# Shaping a nanobody interface with McjB

The target is the microcin J25-processing protein McjB C-terminal domain-containing protein from Frankiaceae.

Target sequence: MVAVPVVAVARGLTRLPPRRLRRVMEMLAAGTRPAGYGQTLAAMEAVTAVSRTCRGQAGCLPRAVATALFCRVSGRWPTWRTGVRVAGSFAAHAWVEADGLTVGESFPPDAFRPVITVRSRPRGRVRSR

Starting nanobody, numbered sequentially along the chain: QLQLVESGGGLVQPGGSLRLSCEASGSIFSIFAMAWYRQAPGKQRELVAWITSDGDTGYADSVKGRFTISRDNAKNTVYLQMNSLRPEDTAIYYCAAVVMRDYSFHNHWGKGTPVTVSS

Predicted structure:
Amino acid sequence: MVAVPVVAVARGLTRLPPRRLRRVMEMLAAGTRPAGYGQTLAAMEAVTAVSRTCRGQAGCLPRAVATALFCRVSGRWPTWRTGVRVAGSFAAHAWVEADGLTVGESFPPDAFRPVITVRSRPRGRVRSR
Amino acid sequence: QLQLVESGGGLVQPGGSLRLSCEASGSIFSIFAMAWYRQAPGKQRELVAWITSDGDTGYADSVKGRFTISRDNAKNTVYLQMNSLRPEDTAIYYCAAVVMRDYSFHNHWGKGTPVTVSS
């Protein structure tokens, strides 16, 4: 049931202006280790199971935010991205990547040009530990 | 309630320059990215250049080195400086914005400004 409060927080975050959302996601990625593909897919399945807002094409933003937050609970972070479609109609999309792969999305690899990327960031300098 | 108004289009000779402007008003803080698209007669609308609220930019290969997108945050205006214009740049140029609203991305388009590059 961790997914329910995670989705609630994600819905709140998606109301923020884009610049502030980016900053919050960057803060949340600090002090984490990368999430693996299987963990990230399970997180995505958990959040879509409890929330219609996270389902479908129109739900990409809250889904990607909620998936990253779910991984964050266990100290992990998938690469979180937003981007724009470079051909055809103007569109934006949000998604997560793990182990170099897009997780749970069906679009071709170069359908969207990344605009914002938030990667896992470990704490502090390794030498000083 | 976001509104986008383009200006700066017109007739220019090959090799010439134009600067397009797009002024945004209304719900501007919800803008995720702004872009210029163009549509030549009989062709699909294509992305020309884009800029994010953080100032990151990108360009279609066909215009790299000739066109520059920039933003004046104080005026909420995005510009497209078009240099070394060619007849194939002839099109209606549209300002576009993607906004984040209601848990989703939404597109807004300006009316377009025509650019003709001709002798």
């Amino acid at each position: 049931m961790v997914a329910v409060p995670v989705v609630a927080v994600a819905r709140g975050l998606t109301r923020l202006p884009p610049r502030r959302l980016r900053r919050v996601m960057e803060m949340l990625a600090a002090g984490t280790r990368p999430a693996g593909y299987g963990q990230t897919l399970a997180a995505m399945e958990a959040v879509t199971a409890v929330s219609r807002t996270c389902r479908g094409q129109a739900g990409c933003l809250p889904r990607a935010v909620a998936t990253a937050l779910f991984c964050r609970v266990s100290g992990r972070w998938p690469t979180w991205r937003t981007g724009v479609r470079v051909a055809g109609s103007f569109a934006a999309h949000a998604w997560v990547e793990a182990d170099g792969l897009t997780v749970g999305e069906s679009f071709p690899p170069d359908a969207f040009r990344p605009v914002i990327t938030v990667r896992s960031r470990p704490r502090g300098r390794v030498r000083s530990r | 309630q976001l509104q986008l108004v383009e200006s700066g289009g017109g007739l220019v000779q090959p090799g010439g320059s134009l600067r397009l402007s797009c002024e945004a008003s209304g719900s501007i803080f919800s803008i995720f990215a702004m872009a210029w698209y163009r549509q030549a007669p009989g062709k699909q609308r294509e992305l020309v250049a884009w800029i994010t609220s953080d100032g990151d930019t990108g360009y279609a290969d066909s215009v790299k080195g000739r066109f520059t997108i920039s933003r004046d945050n104080a005026k909420n205006t995005v510009y497209l400086q078009m240099n070394s214009l060619r007849p194939e740049d002839t099109a209606i140029y549209y300002c576009a914005a993607v906004v984040m609203r209601d848990y989703s991305f939404h597109n807004h388009w300006g009316k377009g400004t025509p650019v003709t590059v001709s002798s």

All structures and binding effects described here are computed estimates that only experiments could confirm.

## CDR1 and the target's nonpolar surface

The first variant puts proline in place of the binder's Phe32, and predicted affinity falls sharply. Phenylalanine rests against target Pro18, Thr82, Ala92, Val115 and Ile116, whereas proline reaches only Pro18. Lost nonpolar contact and a constrained backbone may both contribute.

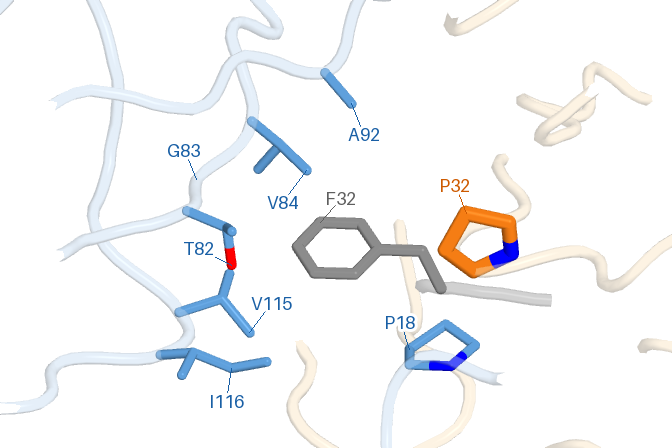
Proline in place of Phe32 near target Pro18, Ala92 and Val115, with the old side chain gray, the new one orange and target residues blue. These views use one predicted model apiece and draw its polar contacts as dashes; the description keeps to bonds found in a majority of the models.

Aspartate in place of Ala33 brings a large predicted loss. Alanine grazes target Val84 and Phe90, and the variant has no reliable binding pose. A charge is probably costly beside these hydrophobic groups.

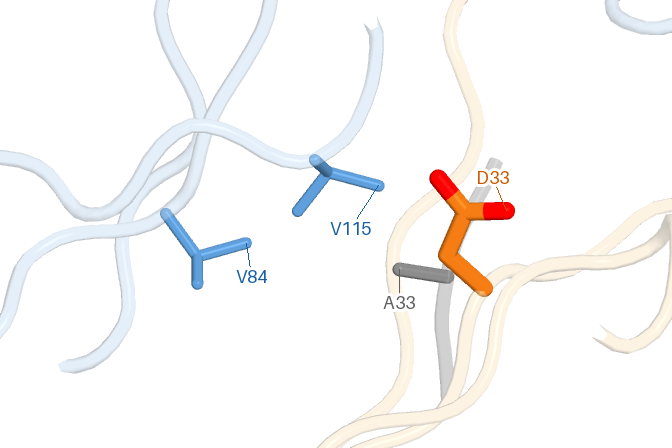
Aspartate in place of Ala33, with target Val84 and Val115.

Tyrosine in place of Phe32 is computed to be strongly unfavorable. The added hydroxyl may fit poorly where phenylalanine meets the target, but the modelled complex is too uncertain to tell. The starting design remains the parent sequence, on which the next variant is built.

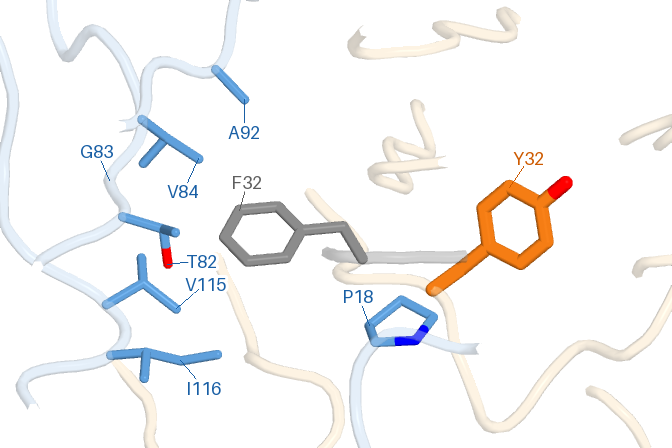
Tyrosine in place of Phe32, overlaid on the parent's pose, with target Pro18, Ala92 and Val115.

## CDR3 beside target Arg11

With asparagine in place of Tyr103, predicted affinity is essentially unchanged. Tyrosine hydrogen-bonds to target Arg11 and lies against it and Thr53, while asparagine bonds to target Thr14 and the Arg11 backbone. The exchange appears even, and the parent sequence stays.

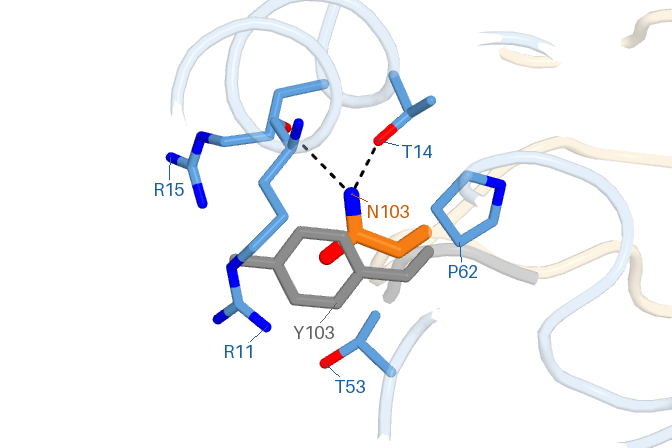
Asparagine in place of Tyr103, with target Arg11, Thr14 and Thr53.

## Around target Val84 and Phe90

With isoleucine in place of Phe32 and threonine in place of Met34, predicted affinity increases. Isoleucine keeps target Pro18 and trades the ring's other contacts for Val84. Threonine brushes target Phe90, where methionine has no lasting contact. A branched hydrophobic side chain may suit position 32, but neither replacement can be credited alone. Both enter the parent sequence.

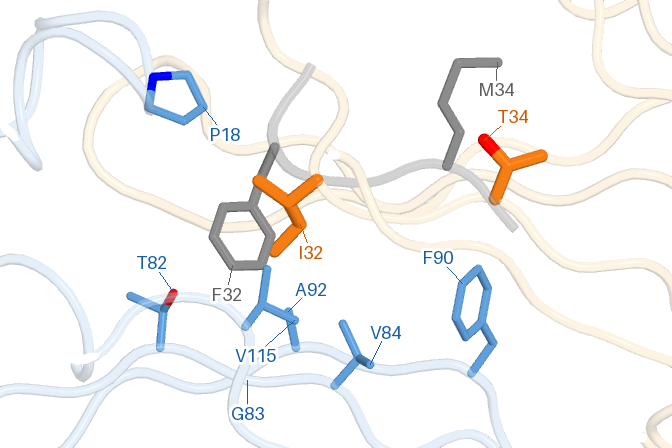
Isoleucine in place of Phe32 and threonine in place of Met34, with target Pro18, Val84 and Phe90.

Glycine in place of Ala33, paired with tyrosine in place of CDR3's Ala97, is predicted to diminish binding. Glycine removes a methyl group that now nestles against target Val84 and Phe90. Tyrosine loses Ala97's faint contact with target Phe90 and finds no stable substitute. Either could be responsible, and the pair is dropped.

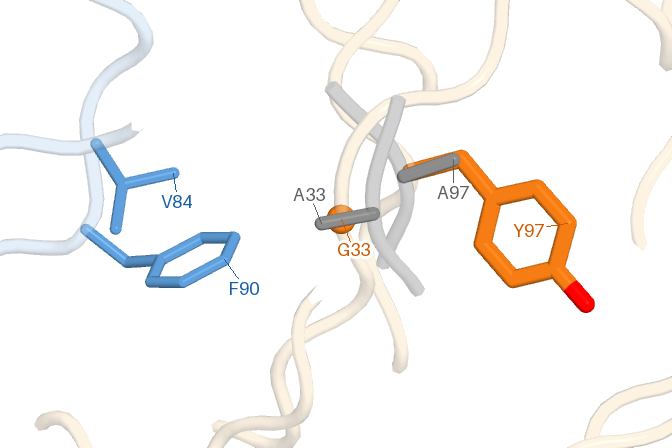
Glycine in place of Ala33 and tyrosine in place of Ala97, with target Val84 and Phe90.

## CDR3 along target Thr14 to Leu21

Glycine in place of Tyr103 gives a predicted gain. In this parent, tyrosine lies along target Arg11 and Arg15 and hydrogen-bonds to the latter. Glycine instead forms a hydrogen bond between its own backbone and that of target Thr14. Its flexibility may let the loop settle with less strain, and it is carried forward.

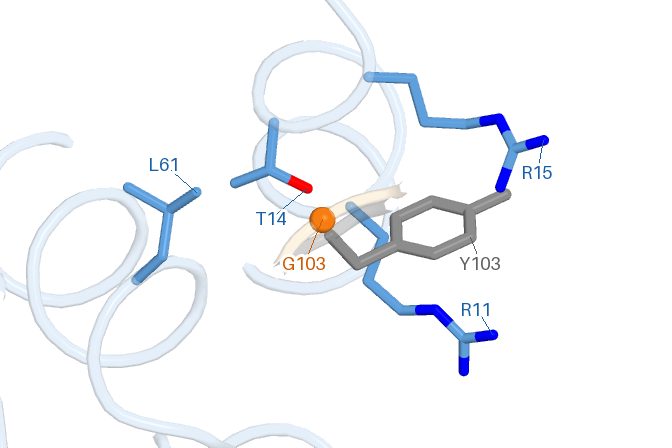
Glycine in place of Tyr103, with target Arg11, Thr14 and Arg15.

With glutamine in place of Met100, predicted affinity decreases. Methionine sits among target Pro17, Pro18, Leu21 and Leu61. Glutamine retains Pro18 and Leu61 and hydrogen-bonds to the target backbone at Thr14 and Leu16, while the binder's Gly103 loses its bond. In this parent, the new hydrogen bonds apparently do not repay those losses, so methionine stays.

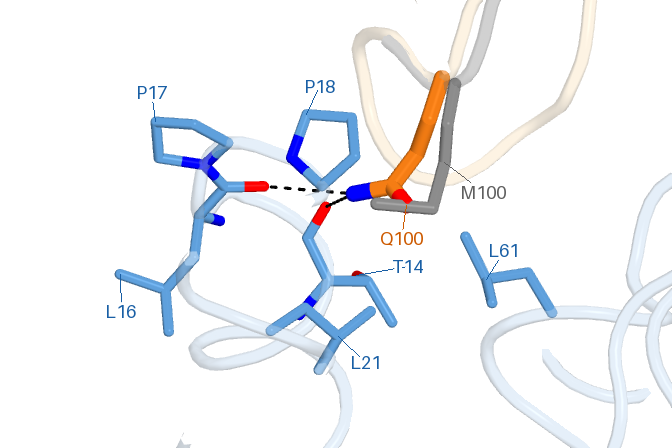
Glutamine in place of Met100, with target Thr14, Leu16, Pro18 and Leu61.

The next variant combines aspartate in place of Ala33 with tyrosines in place of Met100, Gly103 and Ser104, and predicted affinity falls steeply. No dependable pose emerges, so contacts cannot be compared. Asp33 is already damaging alone, and three bulky rings may also crowd CDR3.

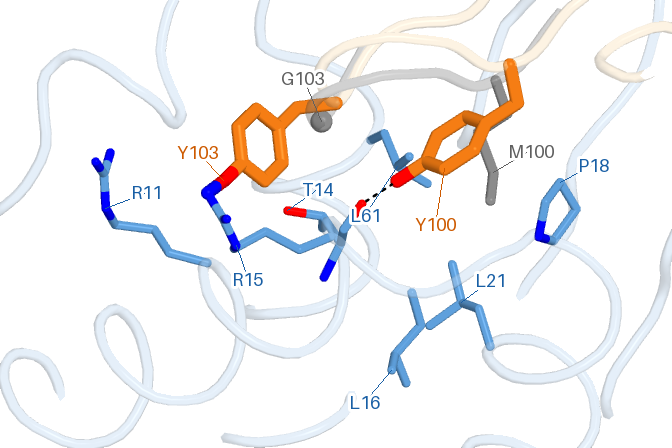
Tyrosines in place of Met100 and Gly103, with target Thr14, Arg15, Pro18 and Leu61.

Tyrosines in place of Asp102 and Gly103 are computed to be unfavorable. Both rings lean on target Arg15, and Tyr103 hydrogen-bonds to it while preserving the backbone bond to target Thr14. However, the salt bridge from the binder's Asp102 to Arg15 disappears. Losing that charge pair or glycine's flexibility could explain the result, and neither replacement is kept.

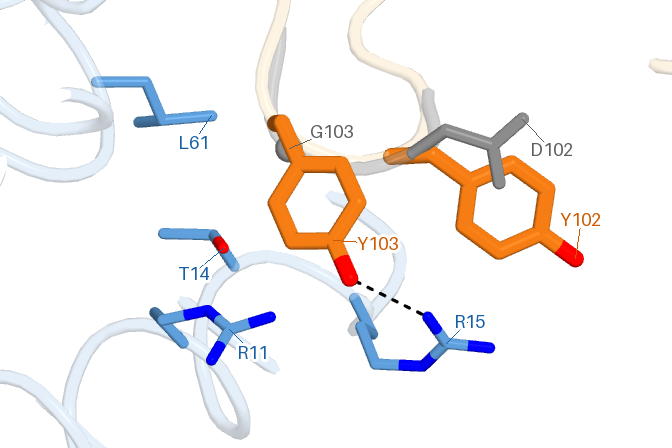
Tyrosines in place of Asp102 and Gly103, with target Thr14 and Arg15.

## The target's Phe90 strand and its surroundings

Alanine in place of Val98 leaves predicted affinity about level. This CDR3 valine spans target Phe90, Ala91 and Ala92, while alanine reaches only Phe90, suggesting that the other two contacts add little. The parent sequence keeps valine.

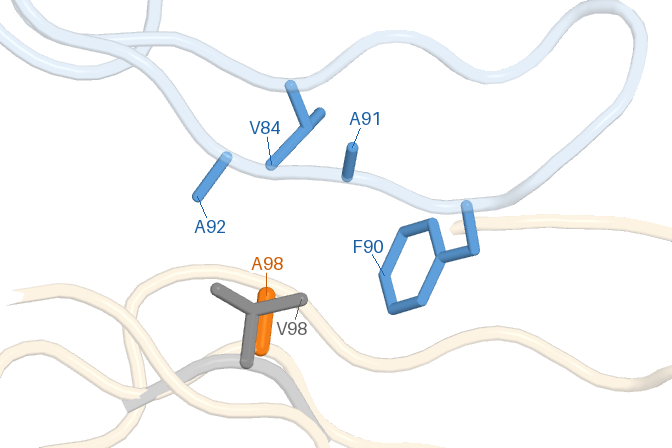
Alanine in place of Val98, with target Phe90, Ala91 and Ala92.

Another variant has histidine in place of Ser30, isoleucine in place of Ala33, phenylalanine in place of Thr34 and valine in place of Asn107, with no appreciable predicted change. The binder shifts on the target. Its Ile33 exchanges target Phe90 for Val115, His30 makes only glancing contacts, and Phe34 makes none that persist. Val107 trades a hydrogen bond to the target's Phe90 backbone for nonpolar contact with Phe90 and Ala91. These effects seem to cancel, and the parent sequence stands.

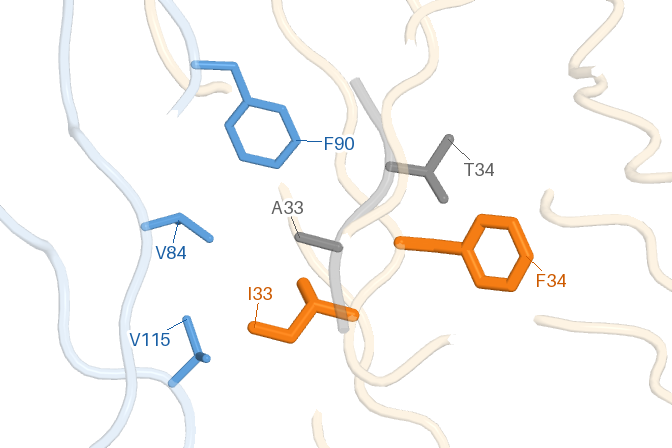
Isoleucine in place of Ala33 and phenylalanine in place of Thr34, with target Val84, Phe90 and Val115.

With serine in place of Phe29, glutamine in place of Met100 and glycines in place of Ala33 and Ser104, predicted affinity rises. Direct contacts do not explain this, since all four positions touch less of the target. Ser29 has no stable partner, Gly33 and Gly104 skim target Phe90 and Leu61 respectively, and Gln100 keeps only target Pro18 and Leu61.

Elsewhere, the binder's Ile32 moves from target Pro18 to Gly83, and its framework Leu47 from target Val86 to Ser89 and Phe90. Smaller residues may permit a better overall fit. All four replacements are carried forward, although Gln100 alone and Gly33 with Tyr97 give predicted losses, a reminder that a replacement's effect can depend on its companions.

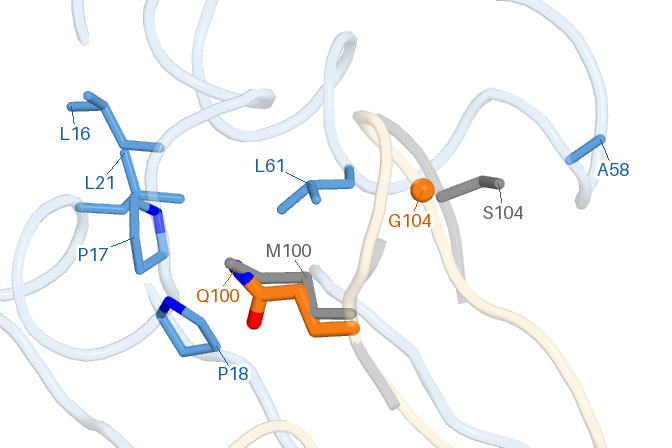
Glutamine in place of Met100 and glycine in place of Ser104, with target Pro18, Ala58 and Leu61.

## CDR2 and CDR1 near target Val115

Phenylalanine in place of Asp54 produces a predicted loss. This CDR2 aspartate touches target Val115, and the ring adds target Arg19, Arg22 and Ile116. Despite the broader contact, a negative charge probably suits the neighboring arginines better, and aspartate stays.

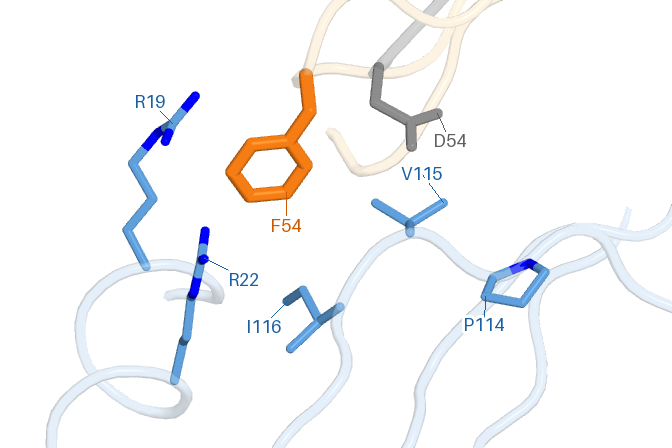
Phenylalanine in place of Asp54, with target Arg19, Arg22, Val115 and Ile116.

Aspartate in place of Gly33 is predicted to diminish binding greatly. Where glycine only grazes target Phe90, aspartate presses against target Val84 and Val115 and forms a salt bridge with Arg113. Stripping water from a carboxylate beside two valines likely costs more than the bridge returns, consistent with both earlier Asp33 variants.

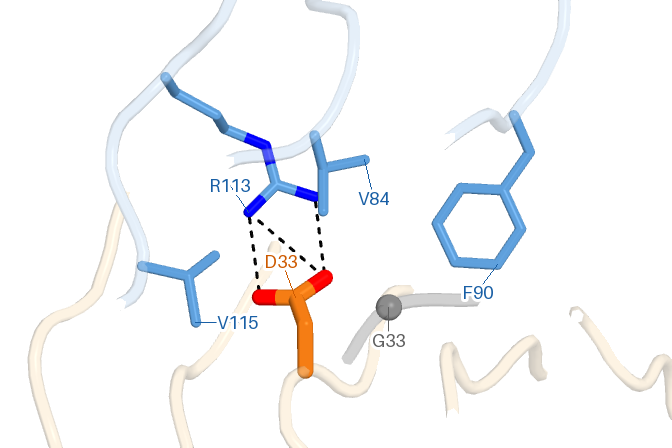
Aspartate in place of Gly33, with target Val84, Phe90, Arg113 and Val115.

## The whole interface

The best design carries Ser29, Ile32, Gly33, Thr34, Gln100, Gly103 and Gly104. It shows a large predicted gain over the start, with a confidently modelled interface.

Final sequence: QLQLVESGGGLVQPGGSLRLSCEASGSISSIIGTAWYRQAPGKQRELVAWITSDGDTGYADSVKGRFTISRDNAKNTVYLQMNSLRPEDTAIYYCAAVVQRDGGFHNHWGKGTPVTVSS

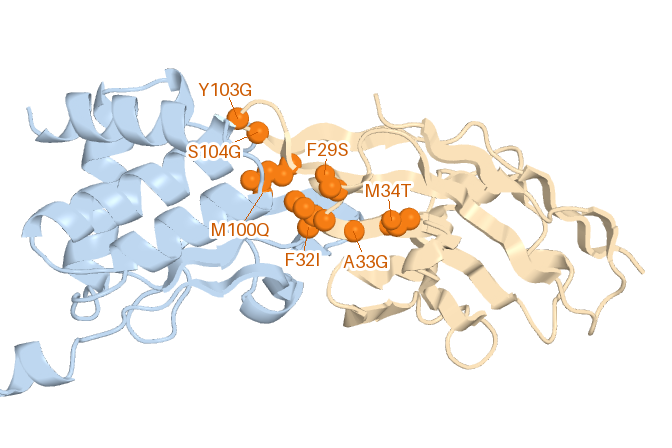
The final complex, with the target pale blue, the binder pale orange and side chains that differ from the start as orange spheres.

The predictions favor a binder that surrounds target Phe90 with nonpolar side chains, here Ala35, Leu47, Trp50 and Val98, while its Tyr37 hydrogen-bonds to that residue's backbone. The binder's aromatic Phe105 covers target Cys60, Leu61 and Ala92 through Ala94, its Thr52 meets target Val84 and Val115, and its Asp56 pairs with target Arg113. Of these binder positions, only 98 is varied, and it tolerates alanine.

In the binder's loops, the predictions favor isoleucine at 32 together with Thr34, glycine at 103, and retaining aspartate at 54 and probably 102, near target arginines. Position 100 suits a long side chain reaching target Pro18 and Leu61, with glutamine favored only in the variant that also has Ser29, Gly33 and Gly104. They argue against proline or tyrosine at 32, phenylalanine at 54, paired tyrosines at 102 and 103 and, most consistently, aspartate at 33.